The target was a MoaD/ThiS family protein from Myxococcia.

Target sequence: MPTVLIPPPYRGPTQGTGEVEVEGGDVLGSLEDVDRKFPGFLAQVVNEDGAVLPFVKLFKNGDQLDVAEALRTPVGGDDEIEVLAAIAGG

Starting minibinder: DPPLKLTLDIKRDGNILDVKLTAEGGVSVSTTTMKPRKKMILYGIRFIAQFIENLLKVSKDVDRIVDLFEEALGDIEKVEEKTVTIEVN

The two are predicted to dock like this:
Amino acid sequence: MPTVLIPPPYRGPTQGTGEVEVEGGDVLGSLEDVDRKFPGFLAQVVNEDGAVLPFVKLFKNGDQLDVAEALRTPVGGDDEIEVLAAIAGG
Amino acid sequence: DPPLKLTLDIKRDGNILDVKLTAEGGVSVSTTTMKPRKKMILYGIRFIAQFIENLLKVSKDVDRIVDLFEEALGDIEKVEEKTVTIEVN
Repeated sequence: MPTVLIPPPYRGPTQGTGEVEVEGGDVLGSLEDVDRKFPGFLAQVVNEDGAVLPFVKLFKNGDQLDVAEALRTPVGGDDEIEVLAAIAGG
Repeated sequence: DPPLKLTLDIKRDGNILDVKLTAEGGVSVSTTTMKPRKKMILYGIRFIAQFIENLLKVSKDVDRIVDLFEEALGDIEKVEEKTVTIEVN
């Protein structure tokens, strides 16, 4: 089953869980699967218009996904979707 | 434009690598990769450097920033904890 890898700063909604098995289909479906199990996760990655937030990047099996096409990228098998987030601080 | 001074802090905790970039003046951006290979680490540095430039509204050469940090870090996949400061014009 595909998995979504969640960085520590985004593990509030997932209650500390860092790897979530998903049904997949495409990247958006994978992220929605995480949110279904752990409500609040998706809002950290995608805005209300359905676009990936500018401080988030998505990877499939270590390859960066193009921002314009990332969410529609096919996901299946043992694919790993990594979420990389820029966290501003002081 | 004045030179930009950047400090990179890398800390590994098992398979998790925390990368933090701090611009002189106090703006700091961090990211975390959970499958840290050289390519992912360098992308992480590039990503947060680009984000800092956007926040500060500056246009330094991001490729040069990444190259300078890569050179300073050496064998980046073996880094456990390191702090590097560079300056770019």

All structures and effects on binding described here were computed predictions, not measurements.

M40Y+F51Y came out far behind the starting design, the initial template, in the prediction. Both positions lay on the binder's first helix, M40 against target F59 and G62, and F51 against target F55 and A86. The variant could not be placed reliably on the target, so the loss could not be assigned to either tyrosine.

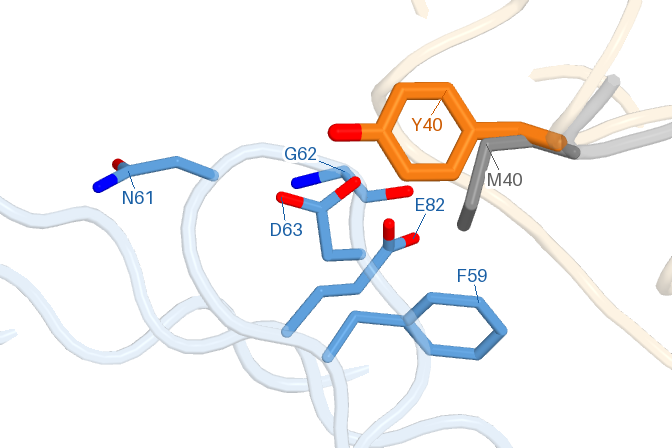
M40Y near target F59, G62 and D63, with the old side chain in gray, the new one in orange and target residues in blue. In every panel, a dashed line is a polar contact in that particular model; the text follows the consensus of the predictions, so the two can differ.

S30A+F47Y was expected to hurt badly. S30, on the binder's third strand, had formed a backbone hydrogen bond with target I87, while F47 on the helix lay against target F55, V56, K57 and L84 through A86. No dependable complex emerged. Since alanine can make the same backbone bond, a tyrosine hydroxyl in this largely nonpolar patch seemed the likelier problem.

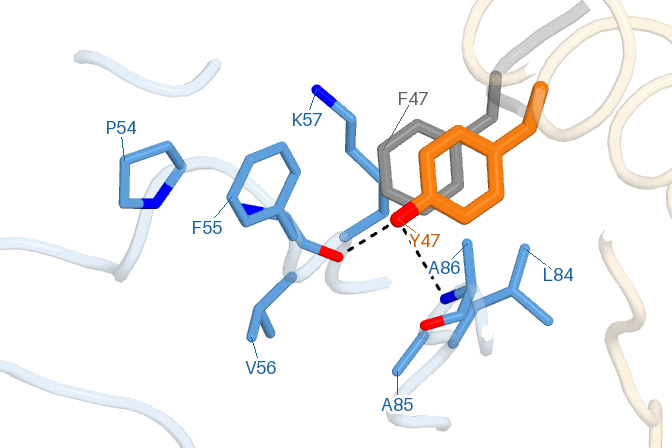
F47Y among target F55, V56, K57, L84, A85 and A86.

G26R+F51Y finished about level with the template and was not kept. Binder position 26, on the third strand, only grazed the target's terminal G90 after the change. Y51 met target F55 and A86 just as phenylalanine had, suggesting room for a hydroxyl there.

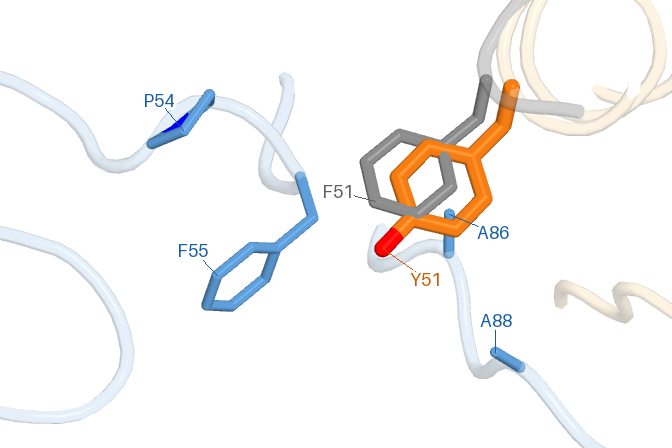
F51Y beside target P54, F55, A86 and A88.

S30V+Y43L fell behind in the prediction. The binder's helical Y43 had rested against target K57, F59, Q64 and L84, with a hydrogen bond to Q64. Leucine cannot make that side-chain bond, but the variant's placement was uncertain, and valine in the pairing strand may also have contributed.

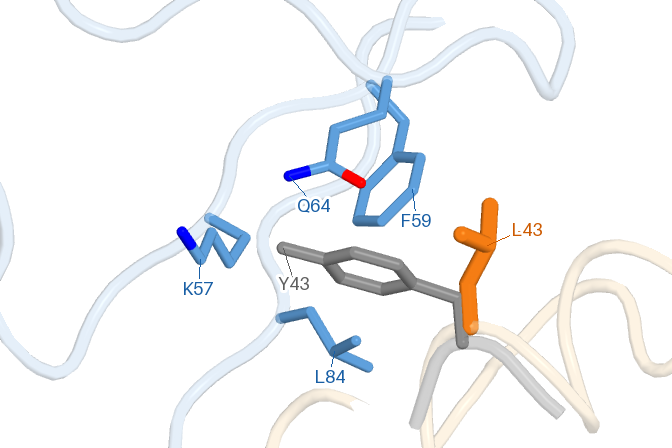
Y43L with target K57, F59, Q64 and L84.

M40Y alone was expected to hurt. The binder's methionine had fitted against target F59 and G62, whereas the variant had no trustworthy binding position. A rigid ring may suit this spot less well than a flexible, nonpolar chain.

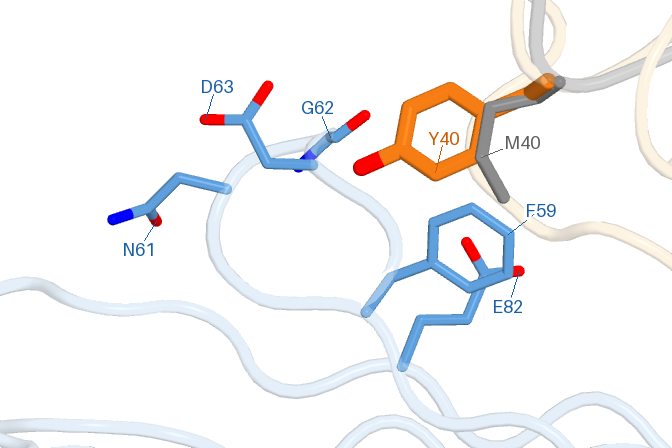
M40Y near target F59, N61, G62, D63 and E82.

S30M+Y43T left the prediction essentially unchanged, and the template stayed. Binder M30 preserved the backbone bond to target I87. T43 retained only target F59 among the tyrosine's partners, while binder M40 gained contact with target L84. The large ring at 43 thus appeared dispensable, at least in this combination.

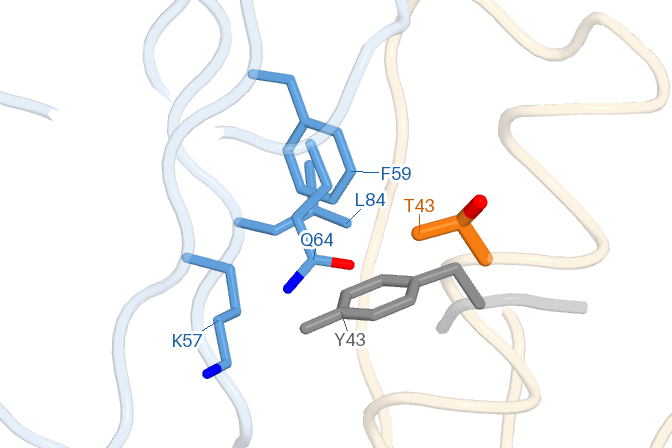
Y43T with target K57, F59, Q64 and L84.

With M34E, the design came out behind. M34, in the binder loop after the third strand, had lain against target L5, I6 and P7, its backbone hydrogen-bonded to target E82. The variant gave no reliable complex, plausibly because glutamate brought a charge to a nonpolar patch beside an acidic residue.

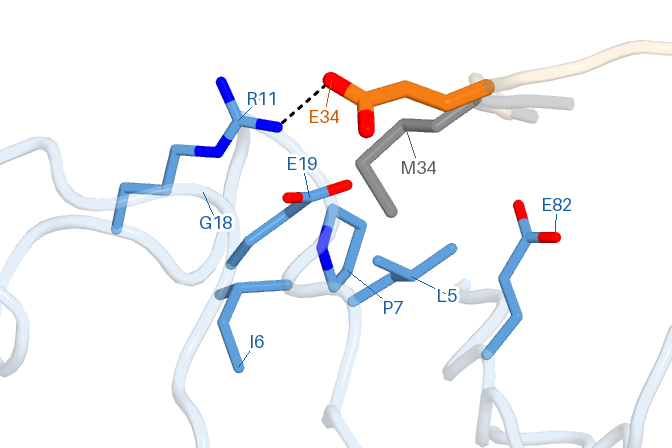
M34E near target L5, I6, P7, E19 and E82.

K35R came out far ahead in the prediction and became the template. In the same binder loop, lysine had touched target L5 and formed a salt bridge with E80. Arginine kept both interactions and added a salt bridge to target E19, while binder M40 picked up target L84. The broad guanidinium group probably allowed one side chain to engage both glutamates.

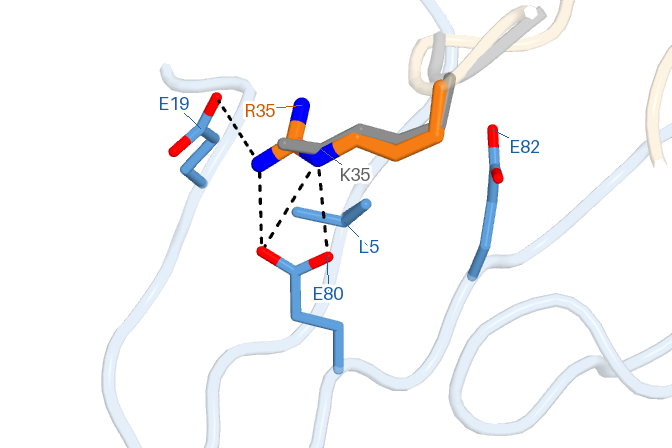
K35R with target L5, E19, E80 and E82.

M34L+R35P was expected to hurt severely. In the new template, binder M34 contacted target L5, I6, R11, G18 and E19, next to the salt bridges of R35. The variant could not be positioned with confidence. Proline removed the positive charge and may have distorted the loop, though leucine's share of the loss was unknown.

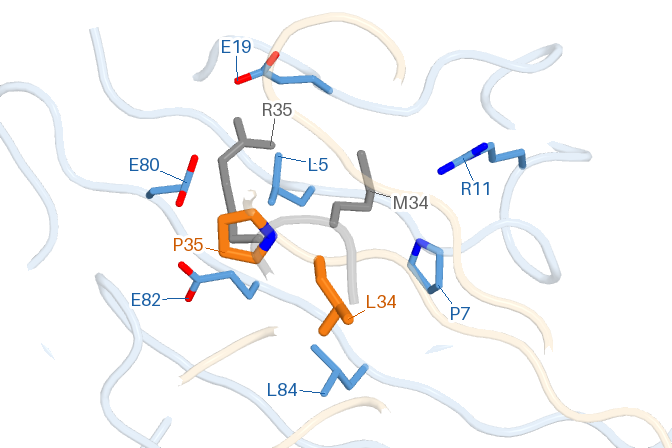
M34L+R35P near target L5, R11, E19, E80 and E82.

The prediction put T31I+R35S far behind. On the binder's third strand, I31 traded threonine's hydrogen bond to the target A85 backbone for nonpolar contact with L84 and A86. S35 hydrogen-bonded to target E82 but gave up the salt bridges, and binder F47 lost target V56, L84 and A85. The new contacts apparently could not replace the old ones.

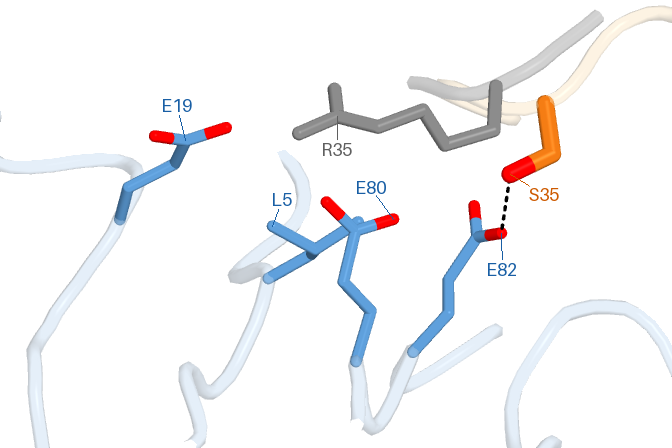
R35S with target L5, E19, E80 and E82.

T33D was expected to hurt greatly. Threonine, on the binder's third strand, had hydrogen-bonded to target E82; aspartate instead set a negative charge beside it, making repulsion a likely cause. Binder M34 gained contact with target P7 and E82, while M40 lost target L84.

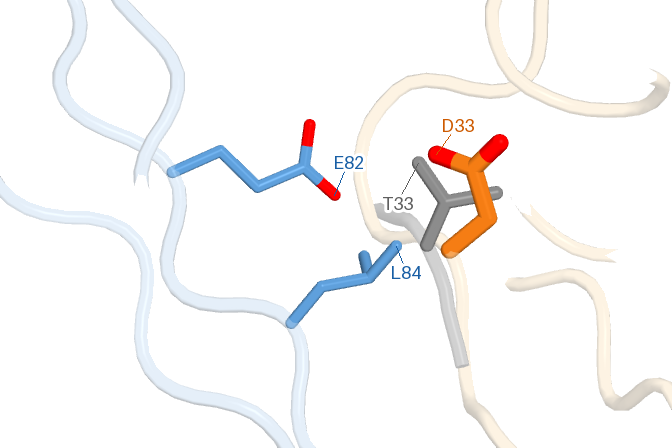
T33D beside target E82 and L84.

R35D landed far behind in the prediction. The binder loop lost its salt bridges to target E19 and E80 and its contact with L5, and the aspartate sat close to target E82. Together with M34E and T33D, this suggested that the target's acidic patch disfavored negative charge throughout binder positions 33 to 35.

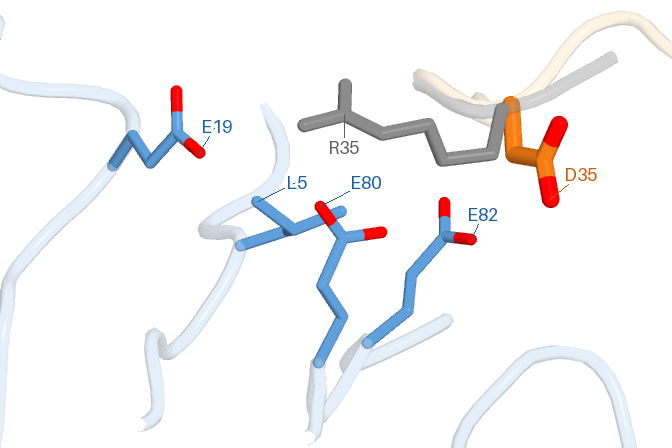
R35D with target L5, E19, E80 and E82.

R37S+Y43Q was expected to help, and both mutations entered the template. Binder loop position 37 had no lasting target contact before or after. Y43 had by now only rested against target F59 and Q64; glutamine kept F59 and hydrogen-bonded to the backbone of target G62 and Q64. An amide reaching that loop offered a plausible explanation, although neither mutation was tested alone.

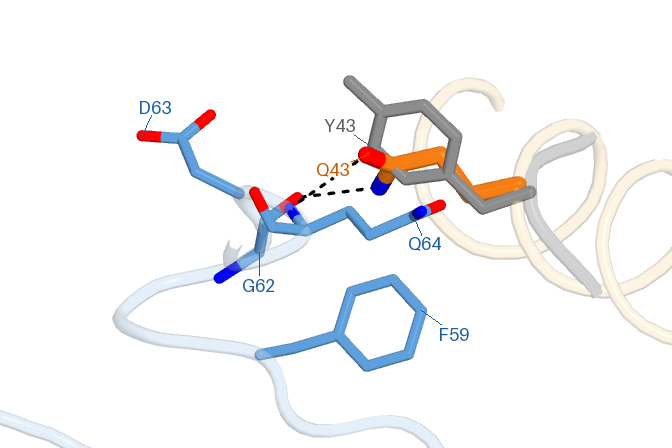
Y43Q beside target F59, G62, D63 and Q64.

G25Y+K57G came out far behind. Both positions were in binder loops, and neither engaged the target steadily in either design. Binder Q43 lost its bond to target Q64, while binder K39 and M40 gained packing against target D63 and G62, respectively. These small shifts did not readily explain so large a drop.

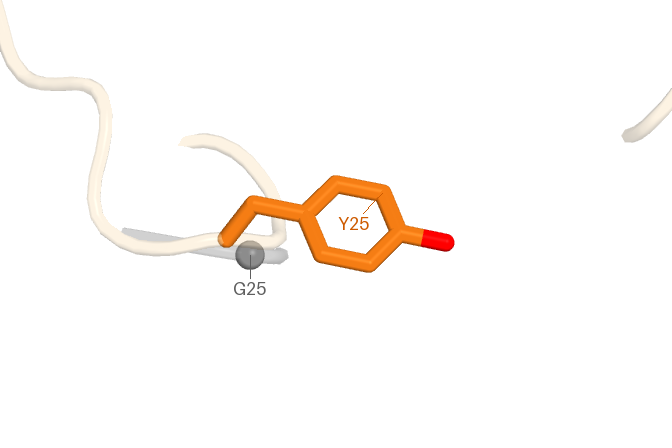
G25Y, with no target residue near enough to be drawn.

I16Y+F51Q moved ahead in the prediction and was carried forward. On the binder's second strand, I16 had only brushed target P8, whereas Y16 lay against target R11 and hydrogen-bonded to it. Q51 gave up target F55, kept A86 and bonded to the backbone of P54. Binder F47 gained target F55 and lost A85. Both new side chains combined packing with a hydrogen bond, so either or both could have supplied the gain.

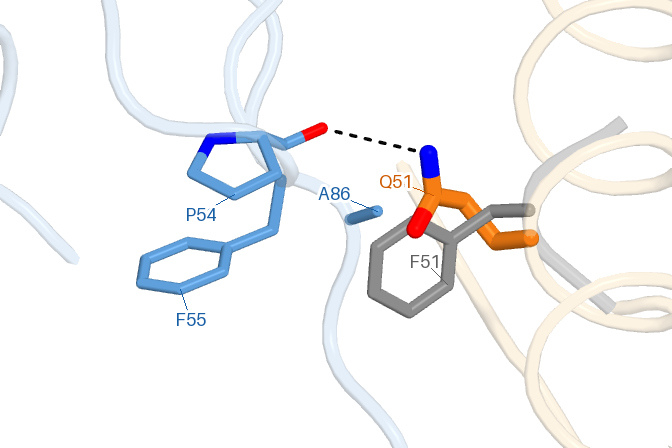
F51Q with target P54, F55 and A86.

M40Q+F47W was expected to hurt substantially. In the template helix, M40 covered target F59 and L84, and F47 covered target F55, V56, K57, L84 and A86. No convincing arrangement was found for the variant. Glutamine may have been too polar for the first site, or tryptophan too large for the second.

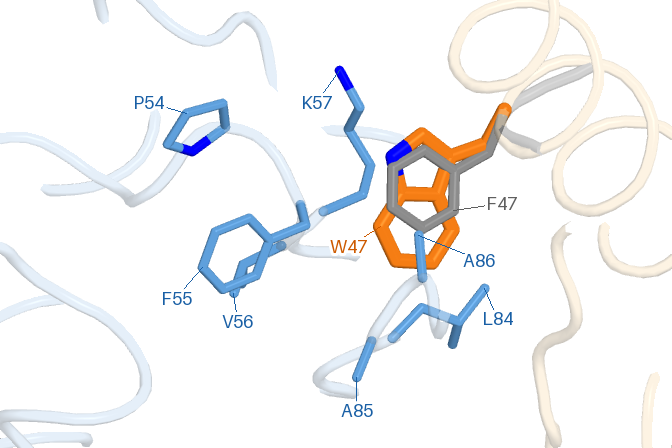
F47W, with the variant overlaid on the template's pose, near target F55, V56, K57, L84 and A86.

T31I+Q43D came out behind the template. Binder I31 again exchanged the bond to target A85 for contact with L84 and A86. D43 still touched target F59 but no longer bonded to the G62 and Q64 backbone. Binder K39 lost its salt bridge to target D63, and both M40 and F47 lost target L84. Aspartate was perhaps too short, or unwelcome near target D63, but its effect could not be separated from that of T31I.

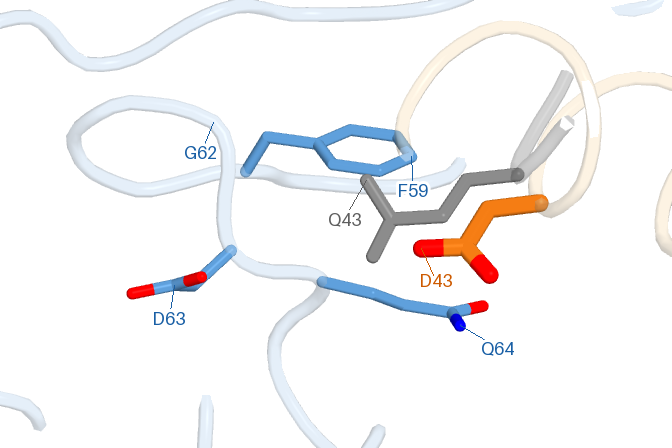
Q43D beside target F59, G62, D63 and Q64.

The best design overall carried I16Y+K35R+R37S+Y43Q+F51Q. It came out far ahead of the starting design, with a confidently predicted interface.

Final sequence: DPPLKLTLDIKRDGNYLDVKLTAEGGVSVSTTTMRPSKKMILQGIRFIAQQIENLLKVSKDVDRIVDLFEEALGDIEKVEEKTVTIEVN

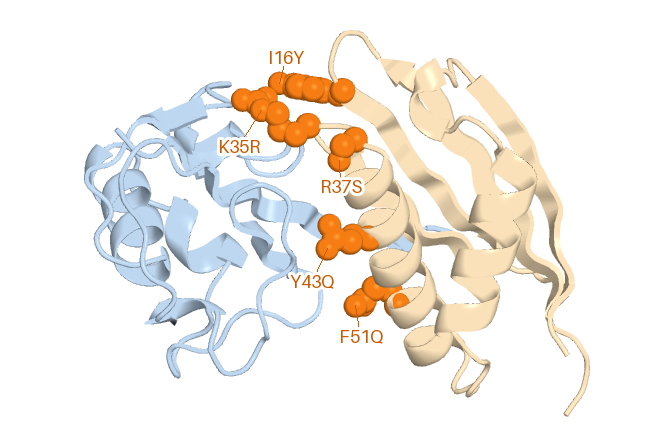
The final complex, with the target in pale blue, the binder in pale orange and side chains changed from the start as orange spheres.

The predictions favored a binder strand paired with the target's tail, through backbone bonds from binder S28 and S30 to target G89 and I87. Small hydroxyl side chains suited binder positions 31 and 33, bonding to target A85 and E82. In the following loop, nonpolar M34 covered target L5 and I6, and arginine at 35, bridging target E19 and E80, gave the clearest isolated gain.

On the binder helix, the favored design kept flexible M40 and aromatic F47 over the target surface around F55, F59 and L84, with K39 paired to target D63. Around this core it used neutral hydrogen-bonding side chains, Q43 and Q51 on the helix and Y16 on the second strand, each supported only as part of a pair of mutations.

The predictions argued most directly against acidic residues at binder positions 33 to 35 and tyrosine at 40. Paired mutations also cautioned, less conclusively, against enlarging F47, making 40 polar, putting isoleucine at 31 or leucine or aspartate at 43, and assuming that loops without target contacts were free to change.